The site on the actinomycete cell division protein SepF posed a problem of mixed chemistry: nonpolar side chains lay among charged and polar groups, so an antibody had to cover the former while replacing the water around the latter.

Target sequence: MSSPVRLPAEQEPYREPAVEPSRTADINRIIFITPKTFNEARSIGENFRDGFPVIINLSFMEHDHARRVVDFASGLIFGLNGSIEKVDNGVFLLSPHNVRVTTEDKQRIAEGFYNQS

Starting antibody Fv: VH: EVQLVQSGAEVKKPGASVKVSCKASGYLFPLETIHWVRQAPGQGLEWIGGIDPEYGLTKYRQKFQGRVTMTADTSTSTVYMELSSLRSEDTAVYYCARKTPEIVGGRGFRALAVWGQGTLVTVSS VL: DVQVTQSPSSLSASVGDRVTITCRSSQSYDHPLLEADYSWYLHKPGKAPQLLIYEASLRASGVPDRFSGSGSGTDFTLTISSLQPEDFATYYCMQFYLGSLTFGQGTKVEIK

Folding the sequences together gives this model.
């Protein structure tokens, strides 16, 4: 059992040890996937399951395939307690549990302006 | 200042090909899709396709599939649109364009805010 | 293929008039995460098109406040509240969906 720290002045009920704290994603470790077919969606799941934030760009998919990928991603997010966020038309950020991408990095992603330092 | 500067007017015969260039400046070129739009005389604006210069990914309107090729040269910050098997109906002003550089609330907008000056392509026998 | 239809095809109006142009898409994209974006452009002979309205209702930088946009779903409207002599132009709506763009056929506005 972990030994949780208790606050002395404003005592709270006993709580389990703190859940893993939120951390800021490094833009160089965000996985960018631009699928043309649904078969390429598997790498979305594999990378997200490995704890990487994933950007999916559906701009080069036909509507039916894009629908399937988004539905797959939504199920993936639900199952792994992550989040999905639209950062542009057809472009989505999938964030793992306790990981956030900064507003600055979201802006770079929306401009298509990343990995150019 | 974000700018798109296109190559000059072209005169072509039916059956030939034309290659129009669009040179970008004022932003990190490879990271933004460039779209091509044309207007034939007496007609409206018509989207031809787009290219992601970073990966060379293209999407073409079905009408042009098989006749259009878009390429990019990142060393010169230039995209190209080549249209083959030209017909008289391909006479038009051809524009390149990209989306607005402005970001609001952490996301971009899919509207064409920056346009090239246009390139007249005339196809005549 | 998606069709985007503007109405009217042309109109004549006097300076100071309120002008309304409508845009309708033949395709509804009902998926809650996959929506089309709509924008409006002004195009004059010999010049590149100019963005007026994006995301259906947001005015582009430098565009006078007499221009406004509204609408949702498949029906969109551009309004010019008080037409000025420089507003003689052809106006286009455009749909953006998953990397594909579709323009309306255009509405020519003539100033009397």
């Amino acid at each position: 059992m972990s030994s949780p720290v208790r606050l002395p002045a404003e005592q709270e009920p006993y709580r389990e040890p703190a859940v893993e704290p939120s951390r800021t994603a490094d833009i160089n470790r965000i996985i960018f996937i631009t699928p043309k077919t649904f078969n390429e969606a598997r790498s979305i799941g594999e990378n997200f399951r490995d704890g990487f934030p994933v950007i999916i760009n559906l701009s080069f998919m036909e509507h039916d395939h894009a629908r399937r990928v988004v539905d797959f991603a939504s199920g993936l997010i639900f199952g792994l307690n992550g989040s999905i966020e639209k950062v542009d038309n057809g472009v989505f950020l999938l964030s793992p549990h306790n990981v956030r991408v900064t507003t600055e990095d979201k802006q770079r992603i929306a401009e298509g302006f990343y990995n150019q330092s | 200042e974000v700018q798109l500067v296109q190559s000059g007017a072209e005169v072509k015969k039916p059956g030939a090909s034309v290659k129009v260039s669009c040179k970008a400046s004022g932003y990190l070129f490879p990271l933004e899709t460039i779209h091509w739009v044309r207007q034939a005389p007496g007609q409206g604006l018509e989207w031809i396709g787009g290219i992601d210069p970073e990966y060379g990914l293209t999407k073409y309107r079905q009408k042009f599939q098989g006749r259009v090729t878009m390429t990019a040269d990142t060393s010169t910050s230039t995209v190209y649109m080549e249209l083959s098997s030209l017909r008289s109906e391909d006479t038009a002003v051809y524009y390149c364009a990209r989306k607005t550089p402005e970001i609001v609330g952490g996301r971009g907008f899919r509207a064409l805010a920056v346009w090239g000056q246009g390139t007249l392509v005339t196809v005549s026998s | 293929d998606v069709q985007v239809t503007q109405s009217p095809s042309s109109l004549s109006a006097s300076v100071g008039d309120r002008v309304t142009i409508t845009c309708r898409s033949s395709q509804s994209y009902d998926h809650p995460l996959l929506e089309a974006d709509y924008s409006w452009y002004l195009h004059k002979p010999g010049k590149a098109p100019q963005l007026l309205i994006y995301e259906a209702s947001l005015r582009a930088s430098g565009v006078p406040d007499r221009f406004s946009g509204s609408g949702s779903g498949t029906d969109f409207t551009l309004t010019i509240s008080s037409l000025q002599p420089e507003d003689f132009a052809t106006y286009y709506c455009m749909q953006f969906y998953l990397g594909s763009l579709t323009f309306g056929q255009g509405t020519k506005v003539e100033i009397k």

Hydrophobic V70 and F92 of SepF shared the site with acidic D88 and polar N89. Residues are numbered sequentially along each chain. All structures and binding outcomes were computed predictions, not measurements. Each design was made from, and compared with, the best so far, termed the baseline.

## Design 1: light-chain L34W

Light-chain L34, which lay against target A66, R67, V70 and F92, became tryptophan. Predicted affinity fell sharply, and the mutation was discarded. No reliable binding geometry emerged; the indole was probably too large for a surface that accommodated leucine.

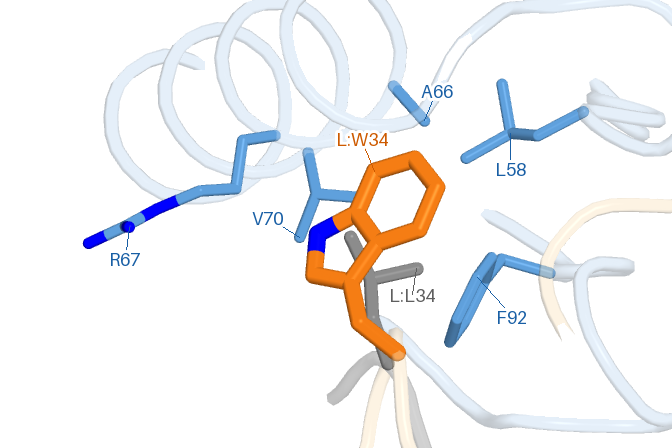
Light-chain L34W is overlaid on the earlier pose, with the old side chain gray, the new one orange and target L58, A66, R67, V70 and F92 blue. Here and below, any dashes link polar atoms that lie close in one sampled model; some don't hold up in repeat predictions, and the text doesn't count them.

## Design 2: light-chain D37Q

Glutamine replaced light-chain D37, a hydrogen-bond partner of target N89. On this prediction, binding would be much weaker, so the baseline stood. The complex could not be modelled with confidence, but the longer, neutral side chain may have disrupted that bond.

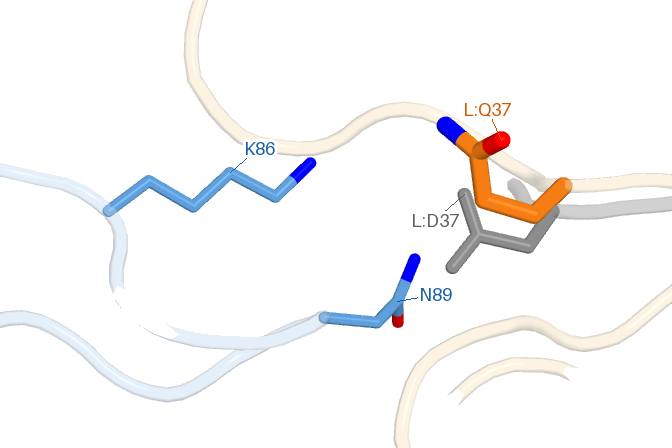
Light-chain D37Q is shown with target K86 and N89.

## Design 3: light-chain Y97T

Light-chain Y97, which rested against target H63 and hydrogen-bonded to it, became threonine. The modelled interface was plausibly less stable, and tyrosine was kept. The new pose was uncertain, although threonine probably lacked the reach to engage that histidine.

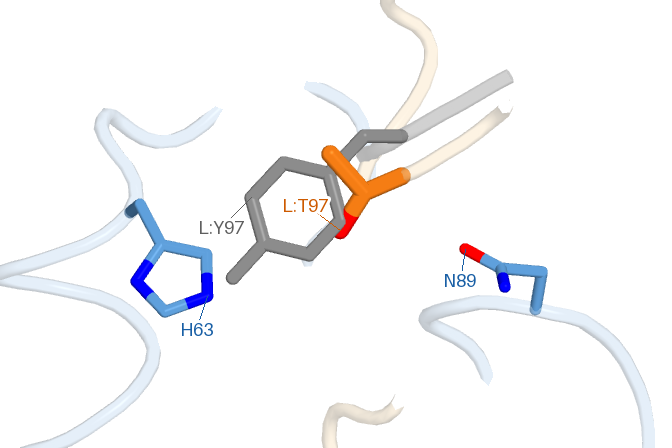
Light-chain Y97T appears beside target H63 and N89.

## Design 4: heavy-chain K59N

Heavy-chain K59 hydrogen-bonded to the backbone of target S59 and lay along target F60. When K59N was applied, contact was expected to weaken greatly, and lysine stayed. No dependable pose resulted. Asparagine was probably too short to combine nonpolar packing with a distant hydrogen bond.

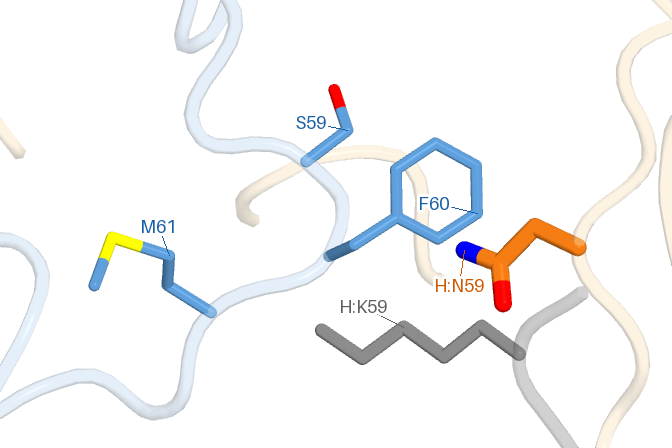
Heavy-chain K59N is drawn with target S59, F60 and M61.

## Design 5: heavy-chain R110M

Methionine replaced heavy-chain R110, which touched target N89 and formed a salt bridge with target D88. This design was predicted to outperform the baseline as a binder and succeeded it. Methionine only grazed D88, but heavy-chain G108 gained a main-chain hydrogen bond with target V87, while heavy-chain L28 left target F113. Removing arginine may have let the loop settle against the target strand.

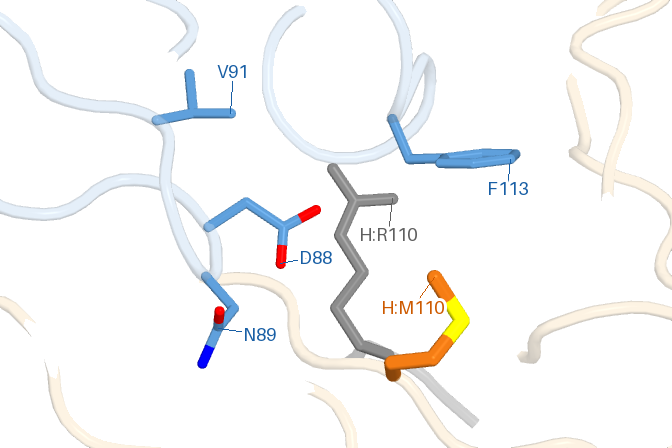
Heavy-chain R110M is shown with target D88, N89, V91 and F113.

## Design 6: heavy-chain G108Y + light-chain D37L

These mutations altered heavy-chain G108, backbone-bonded to target V87, and light-chain D37, by then only brushing target K86 and N89. Computed affinity fell, and neither was retained. Leucine rested on N89 and heavy-chain M110 on target D88, but tyrosine made no lasting contact. Loss of either the backbone bond or the carboxylate could have been responsible.

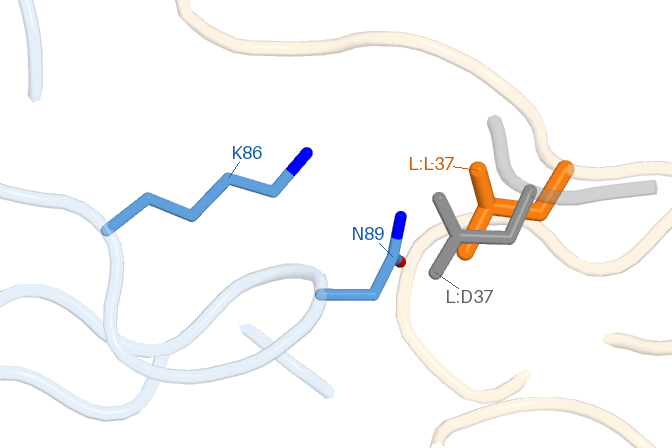
Light-chain D37L appears beside target K86 and N89.

## Design 7: light-chain Q27R

Light-chain Q27, which had no persistent target contact, became arginine. Binding was predicted to be little different, leaving the baseline in place. Arginine reached target H63, but this peripheral contact apparently added little.

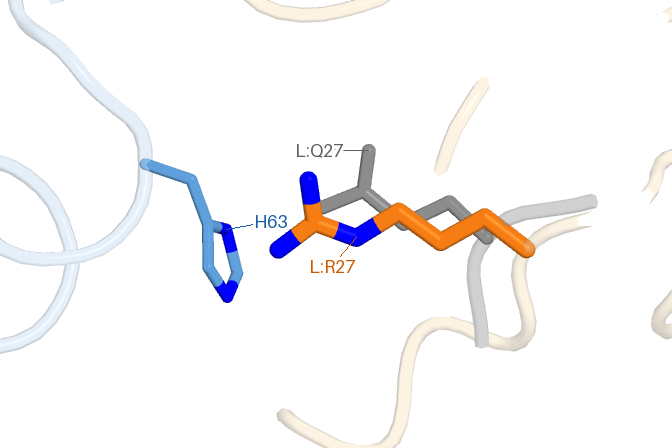
Light-chain Q27R is drawn with target H63.

## Design 8: light-chain Y97L + L98H

Before mutation, light-chain Y97 engaged target H63, while light-chain L98 touched target L58 and bonded through its backbone to target N89. The modelled interface was far less stable afterwards, and the pair was dropped. With no trustworthy pose, the cause remained open: the lost tyrosine hydroxyl, a polar histidine in a nonpolar position, or both.

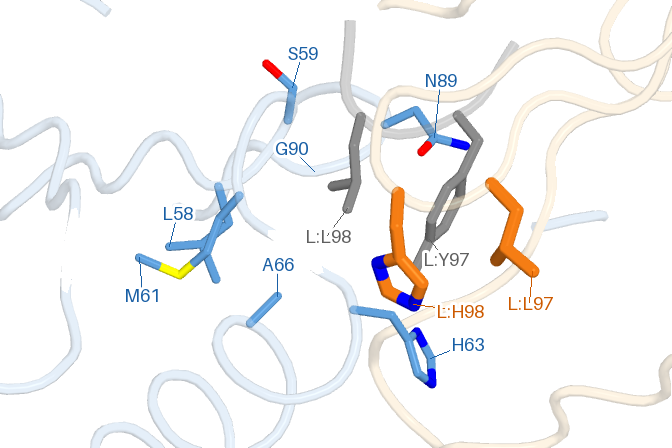
Light-chain Y97L + L98H is shown with target residues including L58, H63, A66 and N89.

## Design 9: heavy-chain E32H + light-chain H31W

Heavy-chain E32 scarcely met target E111, whereas light-chain H31 lay against target R67 and V70 and hydrogen-bonded to target D71. With both mutated, contact was expected to weaken, so the baseline remained. The new histidine bonded to the E111 backbone, and tryptophan kept the D71 bond but lost V70 as the pose shifted. The larger ring may have displaced its loop, although neither mutation was tested alone.

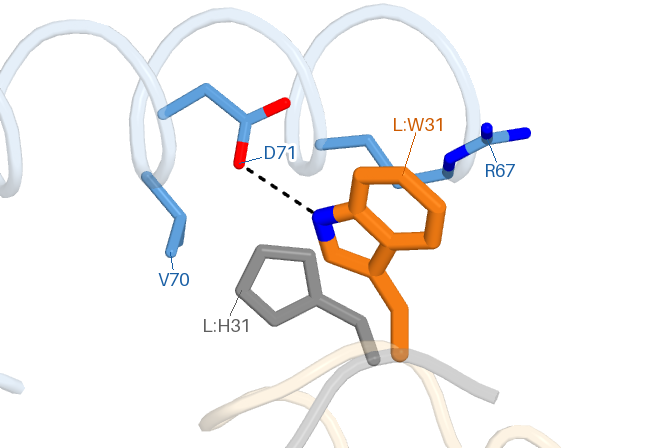
Light-chain H31W appears with target R67, V70 and D71.

## Design 10: heavy-chain L57I + light-chain Y97L

Heavy-chain L57, then without a steady partner, was mutated alongside light-chain Y97, which bonded to target H63. The baseline remained the better predicted binder. Isoleucine reached target F60, and leucine still touched H63 without hydrogen bonding. Together with design 3, this suggested that packing alone could not replace tyrosine, though isoleucine may have contributed to the decline.

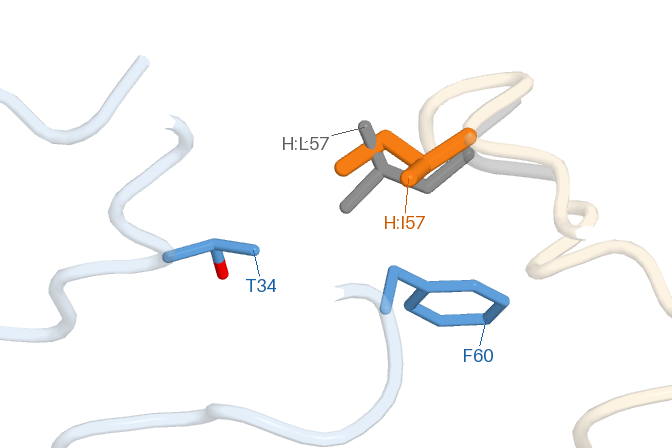
Heavy-chain L57I is shown with target T34 and F60, the old binder overlaid on the new pose.

## Design 11: light-chain F96E

Glutamate replaced light-chain F96, which leaned on target N89. Predicted affinity rose, giving a new baseline. In a shifted pose, the glutamate backbone bonded to N89 and heavy-chain L31 met target F32 and V91, while heavy-chain K99 and G108 lost bonds to the target backbone. The carboxylate lay near like-charged target D88, so the gain may have reflected repositioning more than local chemistry.

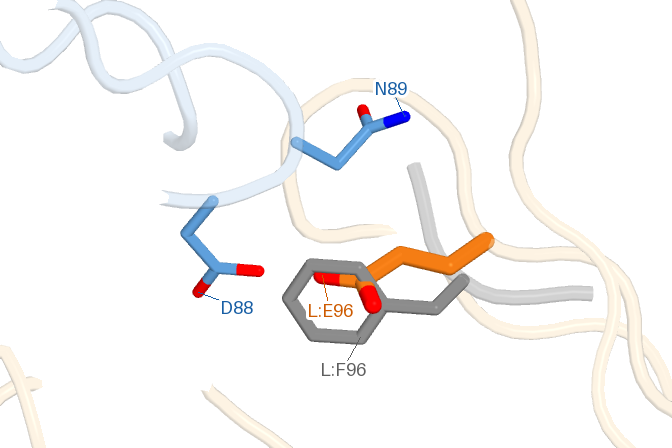
Light-chain F96E is drawn with target D88 and N89.

## Design 12: light-chain E96D + G99S

The mutated light-chain residues, E96 and G99, had bonded through their backbones to target N89 and S59, respectively. On this prediction, binding would be about the same, and neither mutation was kept. Those bonds survived, aspartate avoided target D88, and serine added a bond to S59 and contact with target F60. These contacts did not explain the lack of gain.

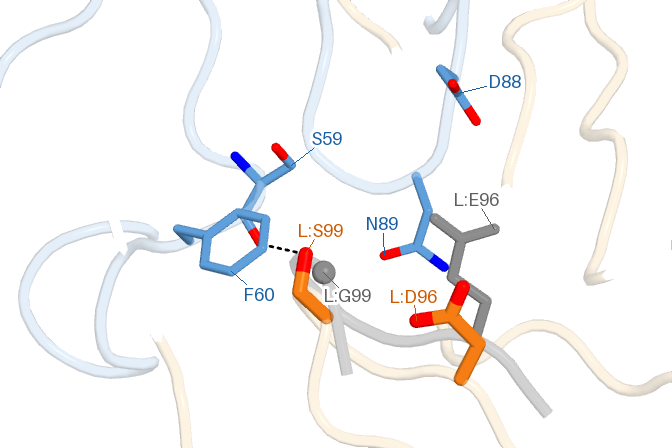
Light-chain E96D + G99S appears with target S59, F60, D88 and N89.

## Design 13: heavy-chain Y55E

Heavy-chain Y55, in marginal contact with target F32 and T34, became glutamate. The modelled interface was plausibly more stable, and the mutation entered the baseline. The new residue hydrogen-bonded to T34 and engaged target K36 through a salt bridge and a backbone bond. Charge pairing probably suited this loop better than a loosely placed ring.

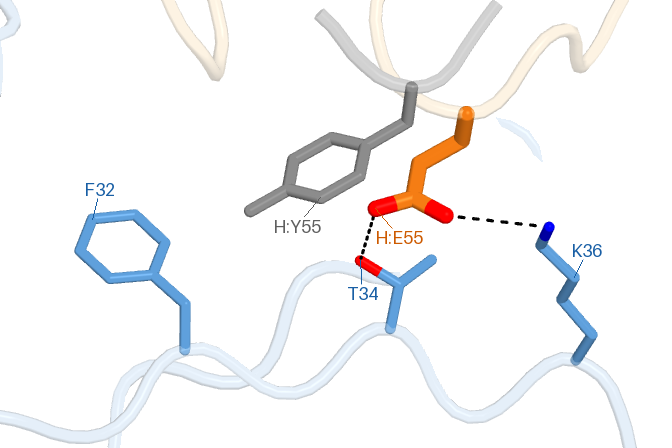
Heavy-chain Y55E is shown with target F32, T34 and K36.

## Design 14: light-chain E35Q

Light-chain E35 bonded through its backbone to target N89. When E35Q was applied, contact was expected to persist essentially unchanged, and the baseline stood. Glutamine preserved the bond, suggesting that the charge was dispensable.

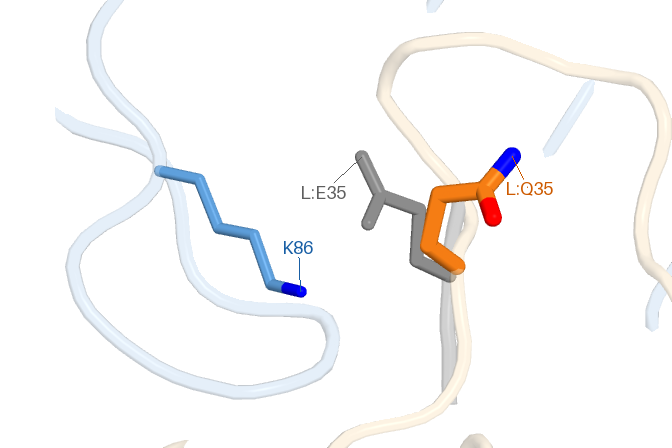
Light-chain E35Q is drawn with target K86.

## Design 15: heavy-chain G108L + light-chain E35Q

Heavy-chain G108, by then without stable target contact, was mutated together with light-chain E35, the backbone partner of target N89. The pair was predicted to outperform the baseline and was adopted. Glutamine kept its bond, leucine nestled against target V87 and K106, and heavy-chain G106 bonded to K106, although heavy-chain E55 lost its bond to target T34. Since E35Q alone had been neutral, the gain probably came from leucine, which found packing that tyrosine had not in design 6.

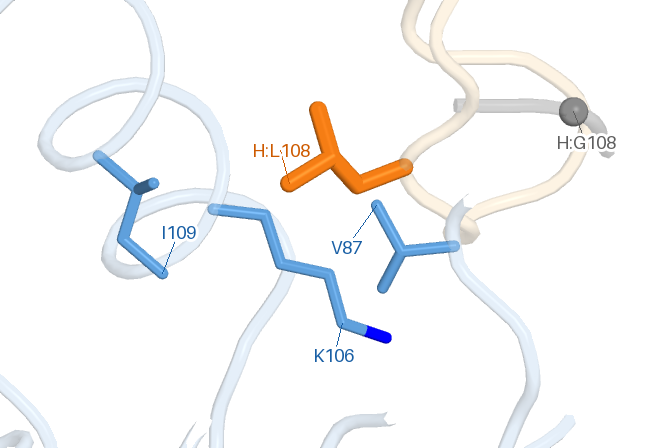
Heavy-chain G108L appears with target V87, K106 and I109, the old binder overlaid on the new pose.

## Preferences of the site

Design 15 was the best overall, with predicted binding far stronger than at the start. It carried heavy-chain Y55E + G108L + R110M and light-chain E35Q + F96E.

Final sequence: VH: EVQLVQSGAEVKKPGASVKVSCKASGYLFPLETIHWVRQAPGQGLEWIGGIDPEEGLTKYRQKFQGRVTMTADTSTSTVYMELSSLRSEDTAVYYCARKTPEIVGGRLFMALAVWGQGTLVTVSS VL: DVQVTQSPSSLSASVGDRVTITCRSSQSYDHPLLQADYSWYLHKPGKAPQLLIYEASLRASGVPDRFSGSGSGTDFTLTISSLQPEDFATYYCMQEYLGSLTFGQGTKVEIK

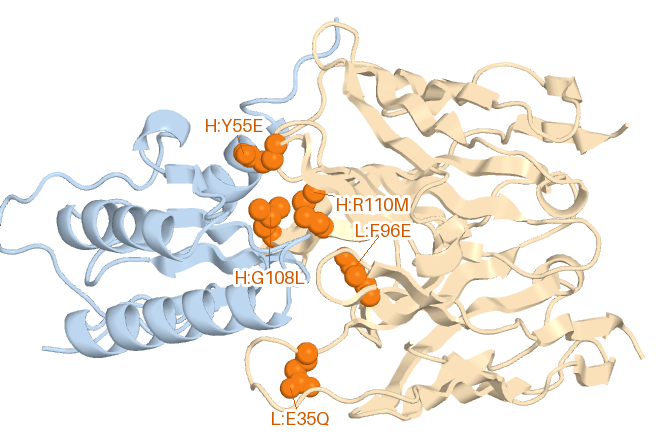
The final complex is shown with SepF pale blue, the antibody pale orange and the mutated side chains as orange spheres.

Along the target helix spanning H63 to D71, the predictions favored moderately sized side chains at light-chain H31 and L34, and a hydrogen-bonding aromatic at light-chain Y97. Around target N89, they favored a short carboxylate at light-chain D37, glutamate over phenylalanine at light-chain 96, and backbone bonds from light-chain 35, 96 and 98. On the heavy chain, they favored long K59 beside target F60, acidic E55 facing target K36, and nonpolar L108 and M110 along target V87 and D88.

They disfavored tryptophan against the helix and shorter replacements for heavy-chain K59 or light-chain Y97. Added contacts alone were an unreliable guide to predicted affinity, which appeared to depend on how each side chain let its whole loop sit against SepF.